# A nanobody against the catalytic subunit of molybdopterin synthase

The target was the catalytic subunit of a bacterial molybdopterin synthase, an enzyme of molybdenum cofactor biosynthesis.

Target sequence: MDITKTIAQLKQEPGFAENVGMLLAHNGVVRGWSRGDGKPVSAVTVKVDHDKIEALRQEYEQKPGIFRVLIEACEGTLKPGDDLLFIIVAGALREDVKPVLAEVLDRVKDEAVTKSEAKLA

Starting nanobody (VHH) sequence: QVQLVESGGGLVQPGGSLRLSCAASGRNVHLYTINWVRQPPGKGLEWVSGIKGNGSIITYADSVEGRFTIIRDNDKKMVYLQMTSLKTEDTAVYYCARTGQLLSDLKYEGQGTQVTVSS

Structure prediction before any mutation:
Amino acid sequence: MDITKTIAQLKQEPGFAENVGMLLAHNGVVRGWSRGDGKPVSAVTVKVDHDKIEALRQEYEQKPGIFRVLIEACEGTLKPGDDLLFIIVAGALREDVKPVLAEVLDRVKDEAVTKSEAKLA
Amino acid sequence: QVQLVESGGGLVQPGGSLRLSCAASGRNVHLYTINWVRQPPGKGLEWVSGIKGNGSIITYADSVEGRFTIIRDNDKKMVYLQMTSLKTEDTAVYYCARTGQLLSDLKYEGQGTQVTVSS
């Protein structure tokens, strides 16, 4: 996902100016070390349940004050510095948008994405 | 997966009214944003109106705002387009479509319903 281009496209959608006061974007990136033991990571293999992603996107898009929710999870073998996850939430007020981004991010990571880390030998 | 089938088109005089229907079927129909799009003779698709699954946000193209009303009945799995003050430029095949992640990614499979506005 190109976040800048995607936000520009959202701004052109009918109803954007009437319904959106905030966009928040999350860009998850592969870190070069493991959260579990702090040791260096050479790659991350990611599996994505795309049906669950779409279901979560639709569920959170229906929350009060939310105009659009976009989710792209990156699948395959990824290296440190590679993009892992993109989420954009557009909505009326920060009180609407902030909790939705936080919740959908946690749900995506818990329910739709499975990753395994490869360590440096 | 959601399937959408259009009906209710016809021939009408300028200034007249017509109500289009979109019958939705499949799982979780209530979660989908549903749109009306149209294809005027010899032209590309033009977005007309959209309504969120819960009905909380309704949008219209500038060309139809004030004249068309989109209505959703989730119990009956129906979306309607109530058209009034019809003009000859409203002549088109009308489709109902679900939105992908962006409005530029519309999904439709129906045959559409013809609306013809002429004196």
């Amino acid at each position: 996902m190109d976040i800048t281009k995607t936000i520009a496209q959202l701004k052109q959608e009918p109803g954007f100016a009437e319904n959106v006061g905030m966009l928040l974007a999350h860009n998850g990136v592969v870190r070069g070390w493991s959260r579990g033991d702090g040791k260096p990571v050479s790659a991350v293999t990611v599996k994505v349940d795309h049906d669950k992603i779409e279901a979560l996107r639709q569920e959170y898009e229906q929350k009060p004050g939310i105009f659009r929710v976009l989710i792209e999870a990156c699948e395959g073998t990824l290296k440190p510095g590679d993009d892992l996850l993109f989420i954009i939430v557009a909505g009326a007020l920060r009180e609407d948008v902030k909790p939705v981004l936080a919740e959908v991010l946690d749900r995506v990571k818990d329910e739709a994405v499975t990753k395994s880390e490869a360590k440096l030998a | 997966q959601v399937q959408l089938v259009e009906s209710g088109g016809g021939l009408v005089q300028p200034g007249g009214s017509l109500r289009l229907s979109c019958a939705a079927s499949g799982r979780n129909v209530h979660l989908y944003t549903i749109n009306w799009v149209r294809q005027p003779p010899g032209k590309g698709l033009e977005w007309v109106s959209g309504i969120k699954g819960n009905g909380s946000i309704i949008t219209y193209a500038d060309s139809v705002e004030g004249r068309f009303t989109i209505i959703r009945d989730n119990d009956k799995k129906m979306v309607y387009l109530q058209m009034t003050s019809l003009k000859t430029e409203d002549t088109a095949v009308y489709y109902c479509a679900r939105t992908g992640q962006l409005l530029s990614d519309l999904k439709y499979e129906g045959q559409g319903t013809q609306v013809t506005v002429s004196s």

The site comprised helical stretches around target Q9 and Q58, a strand carrying F67 and R68, and a loop containing E13 and P14. Numbering ran sequentially along each chain, without an antibody scheme.

At each step a script introduced mutations into the template, the best binder so far. Every structure, and every gain or loss in binding, was a computational estimate rather than a measurement.

## 1. Positions 32, 102 and 103

The mutations were Y to L at position 32, L to W at position 102 and L to P at position 103. Binder Y32 had rested on target Q58, L102 on Q9, L10 and L70, and L103 on E13 and P14. Relative to the starting design, the variant was predicted to bind better, and it became the template.

Binder L32 kept the Q58 contact. P103 settled against target T6, Q9, L10 and L70, while W102 met E72 and formed a backbone hydrogen bond to R68. Binder S104 inherited a backbone bond to E13, although T59 and Q101 lost contacts. The loop had apparently shifted register, seating proline on a partly hydrophobic patch.

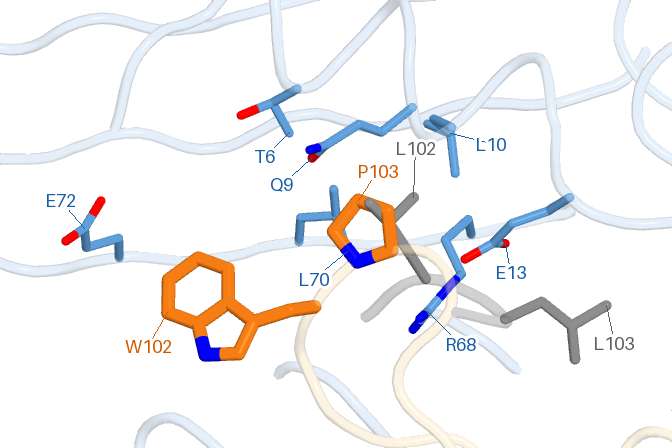
Binder L to P at position 103 and L to W at position 102, with old side chains gray, new ones orange, and target residues including Q9, L10, L70 and E72 blue. These views use one predicted model apiece and draw its polar contacts as dashes; only those that persist from model to model count as bonds in the text.

## 2. Positions 32 and 59

This step combined L to F at position 32 with T to D at position 59. Binder L32 had lain against target Q58, while T59 grazed P14 and G15. With these mutations, the binder was predicted to bind far less avidly, and the template stood.

No reliable pose emerged, so contacts could not explain the result. A carboxylate beside nonpolar target P14 may have been costly, as may the aromatic ring.

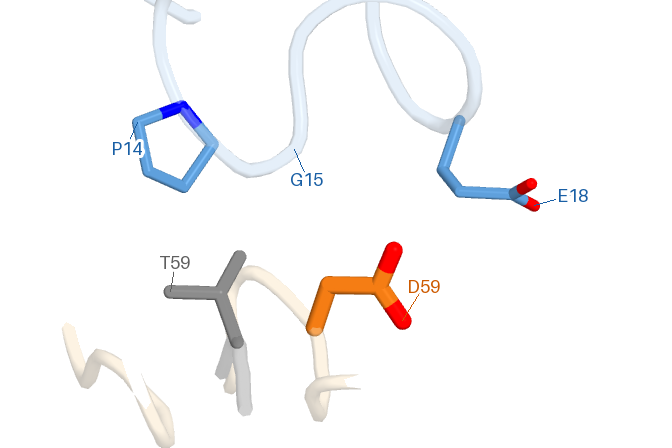
Binder T to D at position 59, with target P14, G15 and E18.

## 3. Positions 31 and 102

Next came L to K at position 31 and W to F at position 102. Binder L31 had touched target Q58 and Q62, and W102 had touched E72. The binder ended up with far worse predicted binding, and neither mutation was kept.

Both positions retained their backbone hydrogen bonds. K31 exchanged target Q58 for E59, and F102 lost E72, suggesting that the smaller ring lacked the reach of the indole.

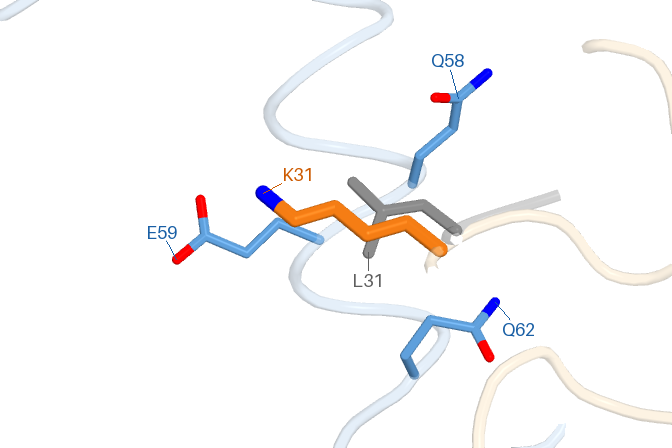
Binder L to K at position 31, with target Q58, E59 and Q62.

## 4. Positions 31 and 59

The mutations were L to N at position 31, where leucine had contacted target Q58 and Q62, and T to I at position 59, where threonine had scarcely reached P14 and G15. Against the template, the pair was predicted to make a better binder, and both were carried forward.

N31 preserved leucine's contacts, and I59 fitted against target P14 and G15, though binder N54 lost a backbone bond to Q62. Replacing a hydroxyl with hydrocarbon plausibly suited this proline and glycine surface, but neither mutation was tested alone.

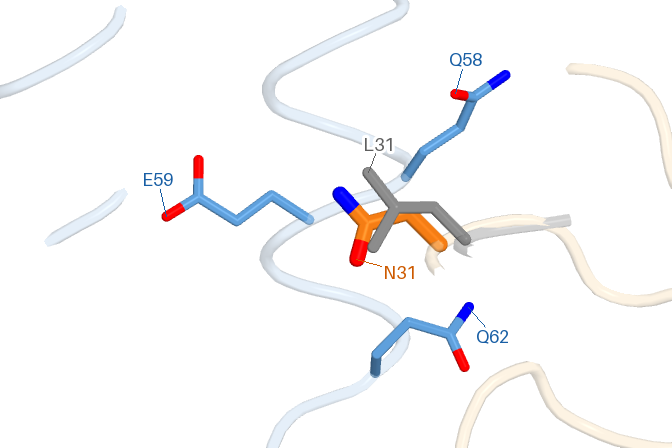
Binder L to N at position 31, with target Q58, E59 and Q62.

## 5. Positions 59 and 103

Here I to T at position 59 accompanied P to L at position 103. Binder I59 had covered target P14 and G15, and P103 the patch around L10 and L70. Relative to the template, the variant was expected to bind far worse, and it was dropped.

T59 only brushed its partners, and L103 left the patch for target P14. Binder K52 gained a salt bridge to target E61, which apparently could not repay the lost nonpolar contact.

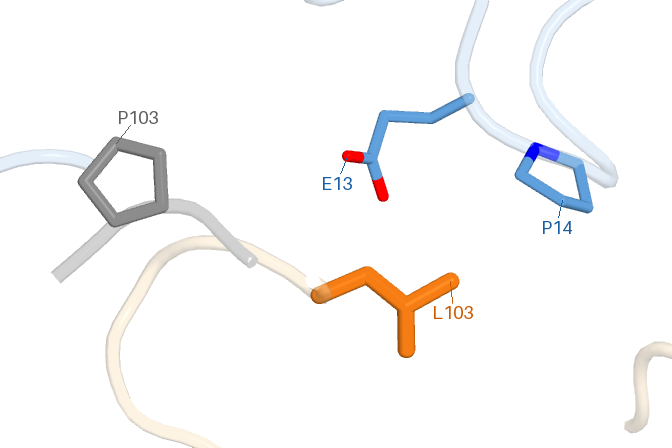
Binder P to L at position 103, with the old binder overlaid on the new pose beside target E13 and P14.

## 6. Positions 32 and 98

This step introduced L to D at position 32 and R to K at position 98. Binder L32 had leaned on target Q58, and R98 had formed a salt bridge with target E54. With these mutations, the binder was expected to bind far less avidly, so the template remained.

D32 hardly reached target Q58 or Q62, K98 had no lasting partner, and binder N31 lost its packing. Keeping a positive charge had not kept the bridge, perhaps because lysine is shorter than arginine.

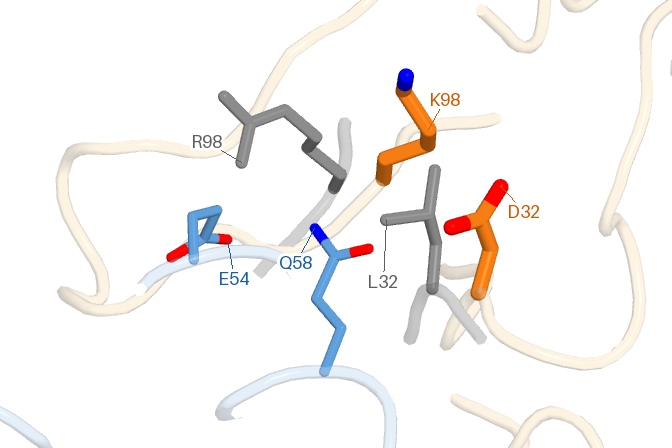
Binder L to D at position 32 and R to K at position 98, with target E54 and Q58.

## 7. Positions 101 and 102

The mutations were Q to L at position 101 and W to L at position 102. Binder Q101 had lain along target R57, and W102 against M1 and E72. In the prediction, the binder ended up binding far worse, and it was set aside.

The complex could not be modelled with confidence. Losing both a polar amide and a broad ring may have unsettled the loop, but no contacts were available to confirm this.

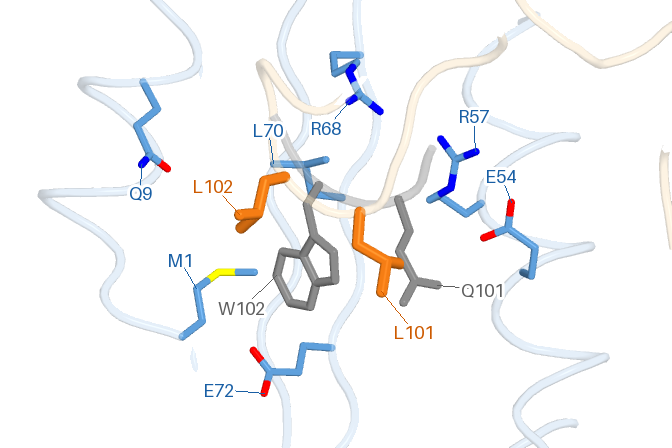
Binder W to L at position 102 and Q to L at position 101, with target residues including M1, R57, R68 and E72.

## 8. Positions 52 and 102

Here K to N at position 52 joined W to L at position 102. Binder K52 had rested on target F67 and hydrogen-bonded to the backbone of E61 and F67, while W102 touched M1 and E72. The pair was predicted to leave a far poorer binder than the template, which was retained.

N52 merely skimmed target Q62, and L102 kept only its backbone bond to R68. Asparagine was probably too short to reach the carbonyls that lysine had engaged, and new hydrogen bonds from binder T99 and Q101 seemed not to compensate.

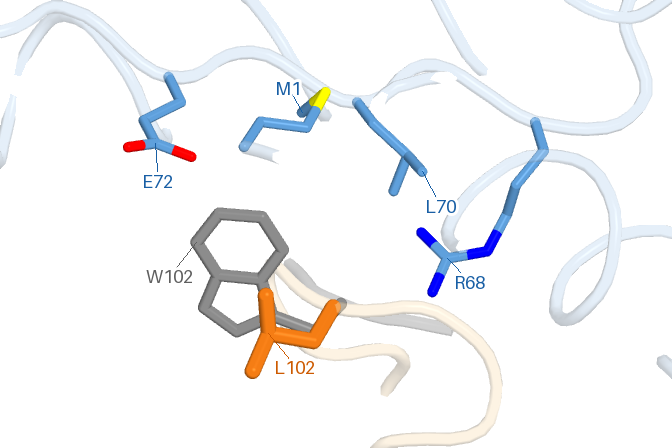
Binder W to L at position 102, with target M1, R68, L70 and E72.

## 9. Positions 53 and 99

The mutations were G to Q at position 53 and T to Q at position 99. The backbone of binder G53 had bonded to target Q62, while T99 lay at the fringe of R57 and R68. Relative to the template, the variant was predicted to bind worse, and it was not kept.

Q53 retained the bond and pressed against target Q62, and Q99 met R68. However, binder N31 and N54 each lost a contact with Q62, suggesting that the added bulk displaced its neighbours.

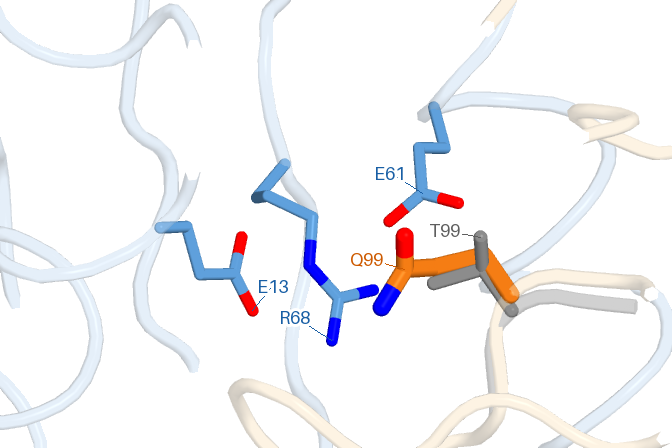
Binder T to Q at position 99, with target E13, E61 and R68.

## 10. Positions 31, 54 and 57

This step made N to D at position 31, N to F at position 54 and I to M at position 57. Binder N31 had engaged target Q58 and Q62, N54 the backbone of Q62, and I57 both N19 and F67. With these mutations, the binder was computed to bind far less avidly, and the template stood.

M57 kept isoleucine's partners, but D31 only grazed target Q62 and F54 found no stable contact. The acidic target helix, bearing E59 and E61, may have disfavored aspartate, though the effects could not be separated.

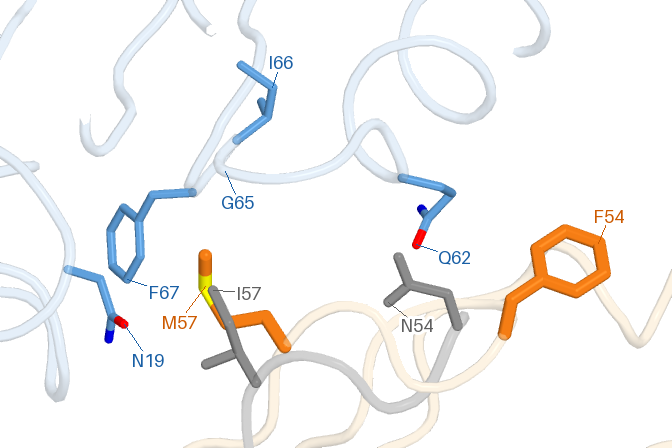
Binder I to M at position 57 and N to F at position 54, with target residues including N19, Q62 and F67.

## 11. Positions 33, 101 and 103

The mutations were T to R at position 33, Q to L at position 101 and P to L at position 103. Binder T33 had sat loosely by target E61 and Q62, Q101 against R57, and P103 on the L10 patch. The binder ended up binding far worse in the computation, and it was discarded.

R33 lay near the like charge of target R68, L101 made a backbone bond to R68, and L103 moved to P14. Binder K52 also lost target F67. Repulsion and the vacated patch were both plausible causes.

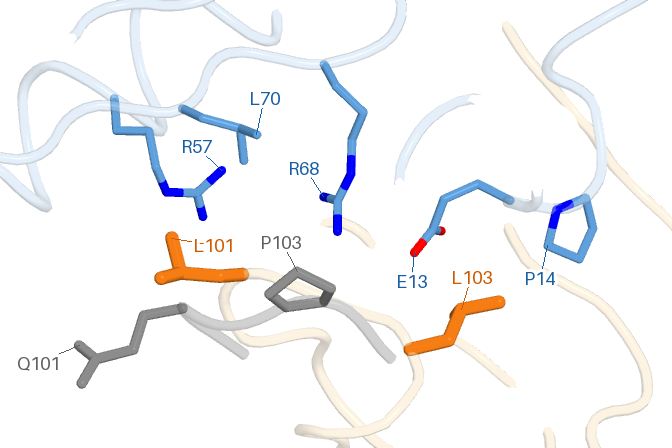
Binder P to L at position 103 and Q to L at position 101, with the old binder overlaid on the new pose near target P14, R57 and R68.

## 12. Positions 54 and 104

Next came N to Y at position 54 and S to N at position 104. Binder N54 had hydrogen-bonded to the backbone of target Q62, and the backbone of S104 to target E13. Against the template, the pair was predicted to give a better binder, which became the new template.

Y54 lay against target Q62, while N104 kept the E13 bond and added one to the backbone of Q9. Binder T33 gained a bond to Q62 and T99 a contact with R68, although N31 stopped packing against Q62. The longer amide probably reached a carbonyl that serine could not, but the credit belonged to the pair.

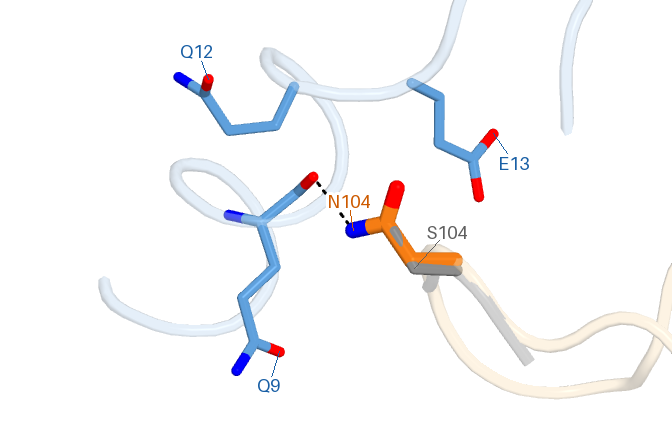
Binder S to N at position 104, with target Q9, Q12 and E13.

## 13. Positions 57 and 100

The mutations were I to Y at position 57 and G to W at position 100. Binder I57 had contacted target N19 and F67, and the G100 backbone had bonded to target R57 and R68. Relative to the template, the variant was expected to bind far worse, and it was rejected.

No dependable pose was obtained, leaving the cause uncertain. Tryptophan may have found no room where glycine had let the backbone approach closely.

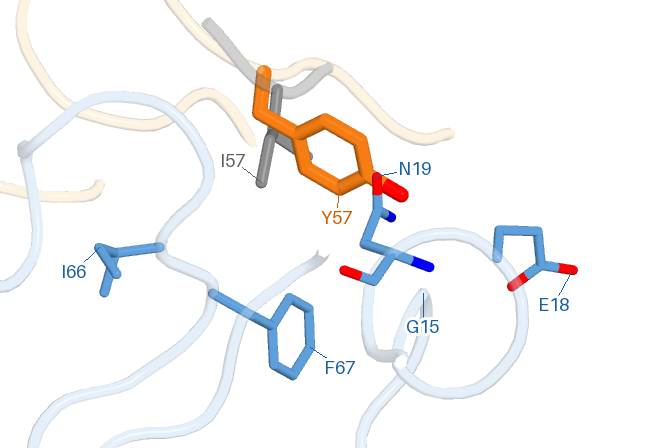
Binder I to Y at position 57, overlaid on the earlier design's pose near target G15, N19 and F67.

## 14. Positions 59 and 103

I to T at position 59 and P to L at position 103 were tried on the updated template. Binder I59 had still covered target P14 and G15, and P103 had covered T6, Q9, L10 and L70. With these mutations, the binder was again predicted to bind far less avidly, and neither was kept.

T59 made only glancing contact, L103 lay against target E13, and binder K52 lost bonds to the backbone of E61 and I66. The repeated result suggested that the nonpolar contacts mattered in both backgrounds.

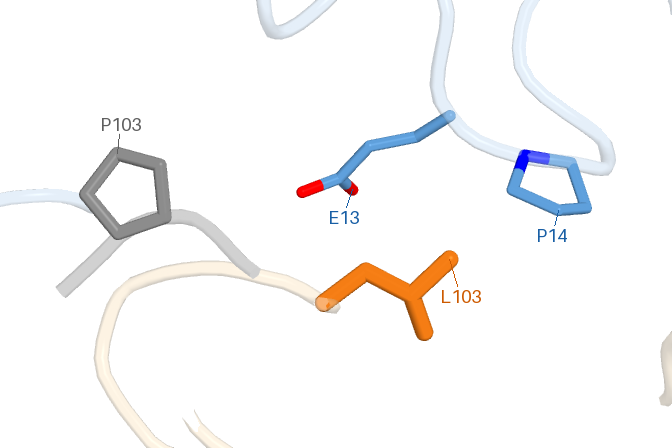
Binder P to L at position 103, with the old binder superposed on the new pose by target E13 and P14.

## 15. Positions 31 and 59

This step paired N to H at position 31 with I to Q at position 59. Binder N31 had touched target Q58 and E59, and I59 had touched P14 and G15. The binder ended up with worse predicted binding, leaving the template in place.

H31 reproduced asparagine's contacts, whereas binder Q59 only skirted target P14, G15 and N19. A polar amide was probably a poorer match for that surface than isoleucine.

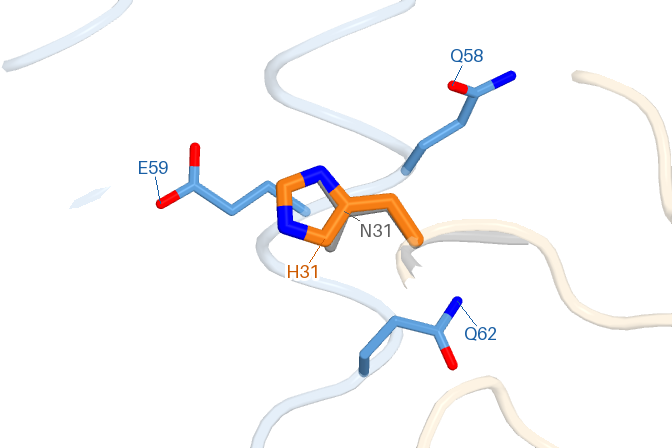
Binder N to H at position 31, with target Q58, E59 and Q62.

## 16. Positions 31 and 103

The mutations were N to K at position 31 and P to F at position 103. Binder N31 had adjoined target Q58 and E59, and P103 had occupied the L10 patch. Against the template, the pair was predicted to leave a far poorer binder, and it was dropped.

K31 kept only its backbone bond to target Q62. F103 moved to E13 and P14, and binder Q101 recovered contacts seen in the starting design. The loop had seemingly slipped toward its original register, implying that hydrophobicity could not replace proline's shape.

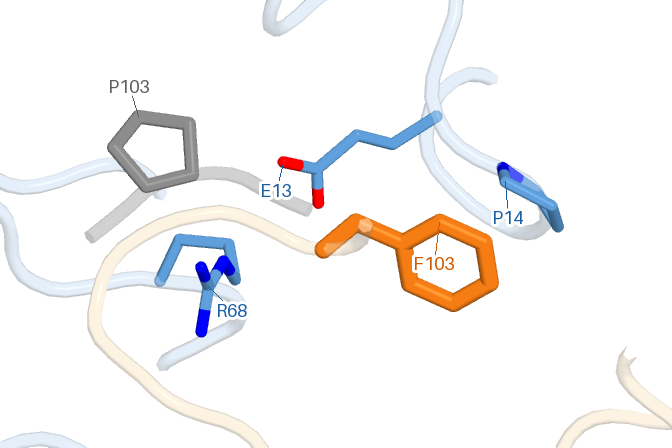
Binder P to F at position 103, with the old binder overlaid on the new pose near target E13, P14 and R68.

## 17. Positions 31 and 98

Here N to T at position 31 accompanied R to K at position 98. Binder N31 had met target Q58 and E59, while R98 by now only brushed E54 and Q58. Relative to the template, the variant was predicted to bind worse, and it was not adopted.

T31 kept target Q58 and the backbone bond to Q62 but lost E59, and K98 made no persistent contact. Either loss could have contributed.

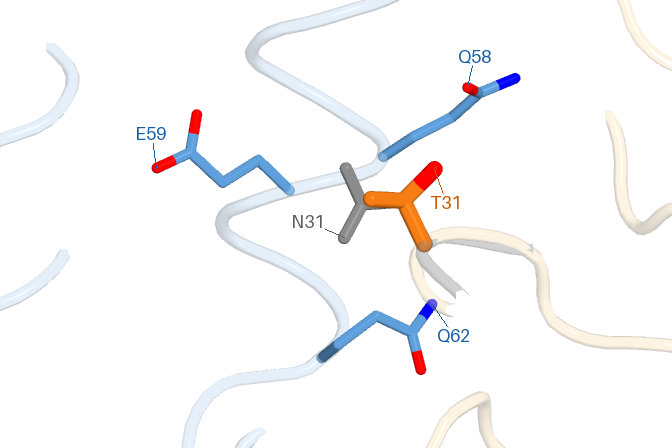
Binder N to T at position 31, with target Q58, E59 and Q62.

## 18. Positions 59 and 100

The mutations were I to L at position 59 and G to R at position 100. Binder I59 had rested on target P14 and G15, and the G100 backbone had bonded to R57 and R68. With these mutations, the binder was expected to bind far less avidly, and the template stood.

The model yielded no trustworthy pose to interpret. An arginine beside target R57 and R68 plausibly brought crowding and repulsion, though leucine's part remained unknown.

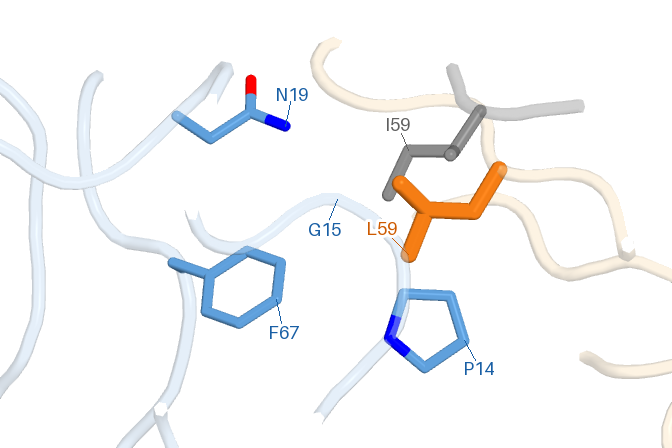
Binder I to L at position 59, with target P14, G15, N19 and F67.

## What the target favored

The best design was the template from step 12, which carried the mutations of steps 1, 4 and 12. Its interface was modelled confidently, and its predicted binding was far better than that of the starting design.

Final sequence: QVQLVESGGGLVQPGGSLRLSCAASGRNVHNLTINWVRQPPGKGLEWVSGIKGYGSIIIYADSVEGRFTIIRDNDKKMVYLQMTSLKTEDTAVYYCARTGQWPNDLKYEGQGTQVTVSS

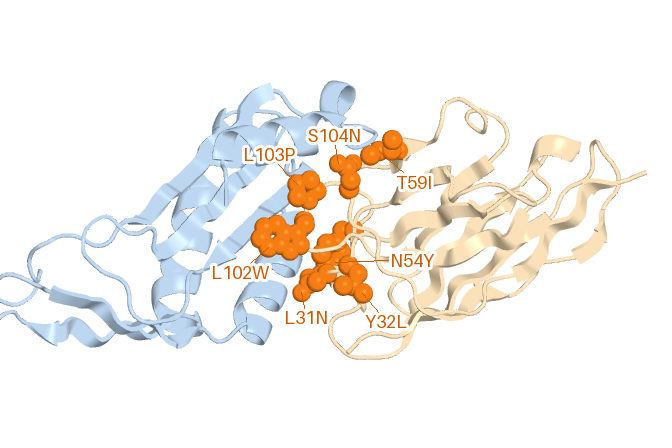
The whole final complex, with the target pale blue, the binder pale orange and side chains that differ from the start as orange spheres.

Because mutations always came in groups, preferences at single positions remained inferences. The predictions favored compact nonpolar side chains at binder positions 103 and 59: proline against target T6, Q9, L10 and L70, and isoleucine against P14 and G15. They also favored the broad ring of binder W102 beside target E72, with aliphatic L32 on Q58 and I57 on N19 and F67.

Hydrogen bonds relied largely on backbone atoms. The favored binder used the long K52 to reach the main chain of target E61, I66 and F67, the amide of N104 to reach that of Q9, and glycines at positions 53 and 100 to approach Q62, R57 and R68. Neutral N31, T33 and Y54 surrounded target Q62.

The predictions disfavored combinations that replaced binder P103, shortened K52, R98 or W102, enlarged either glycine, or made position 59 polar. They likewise went against variants with charges at binder positions 31 and 32, or a new arginine near target R68.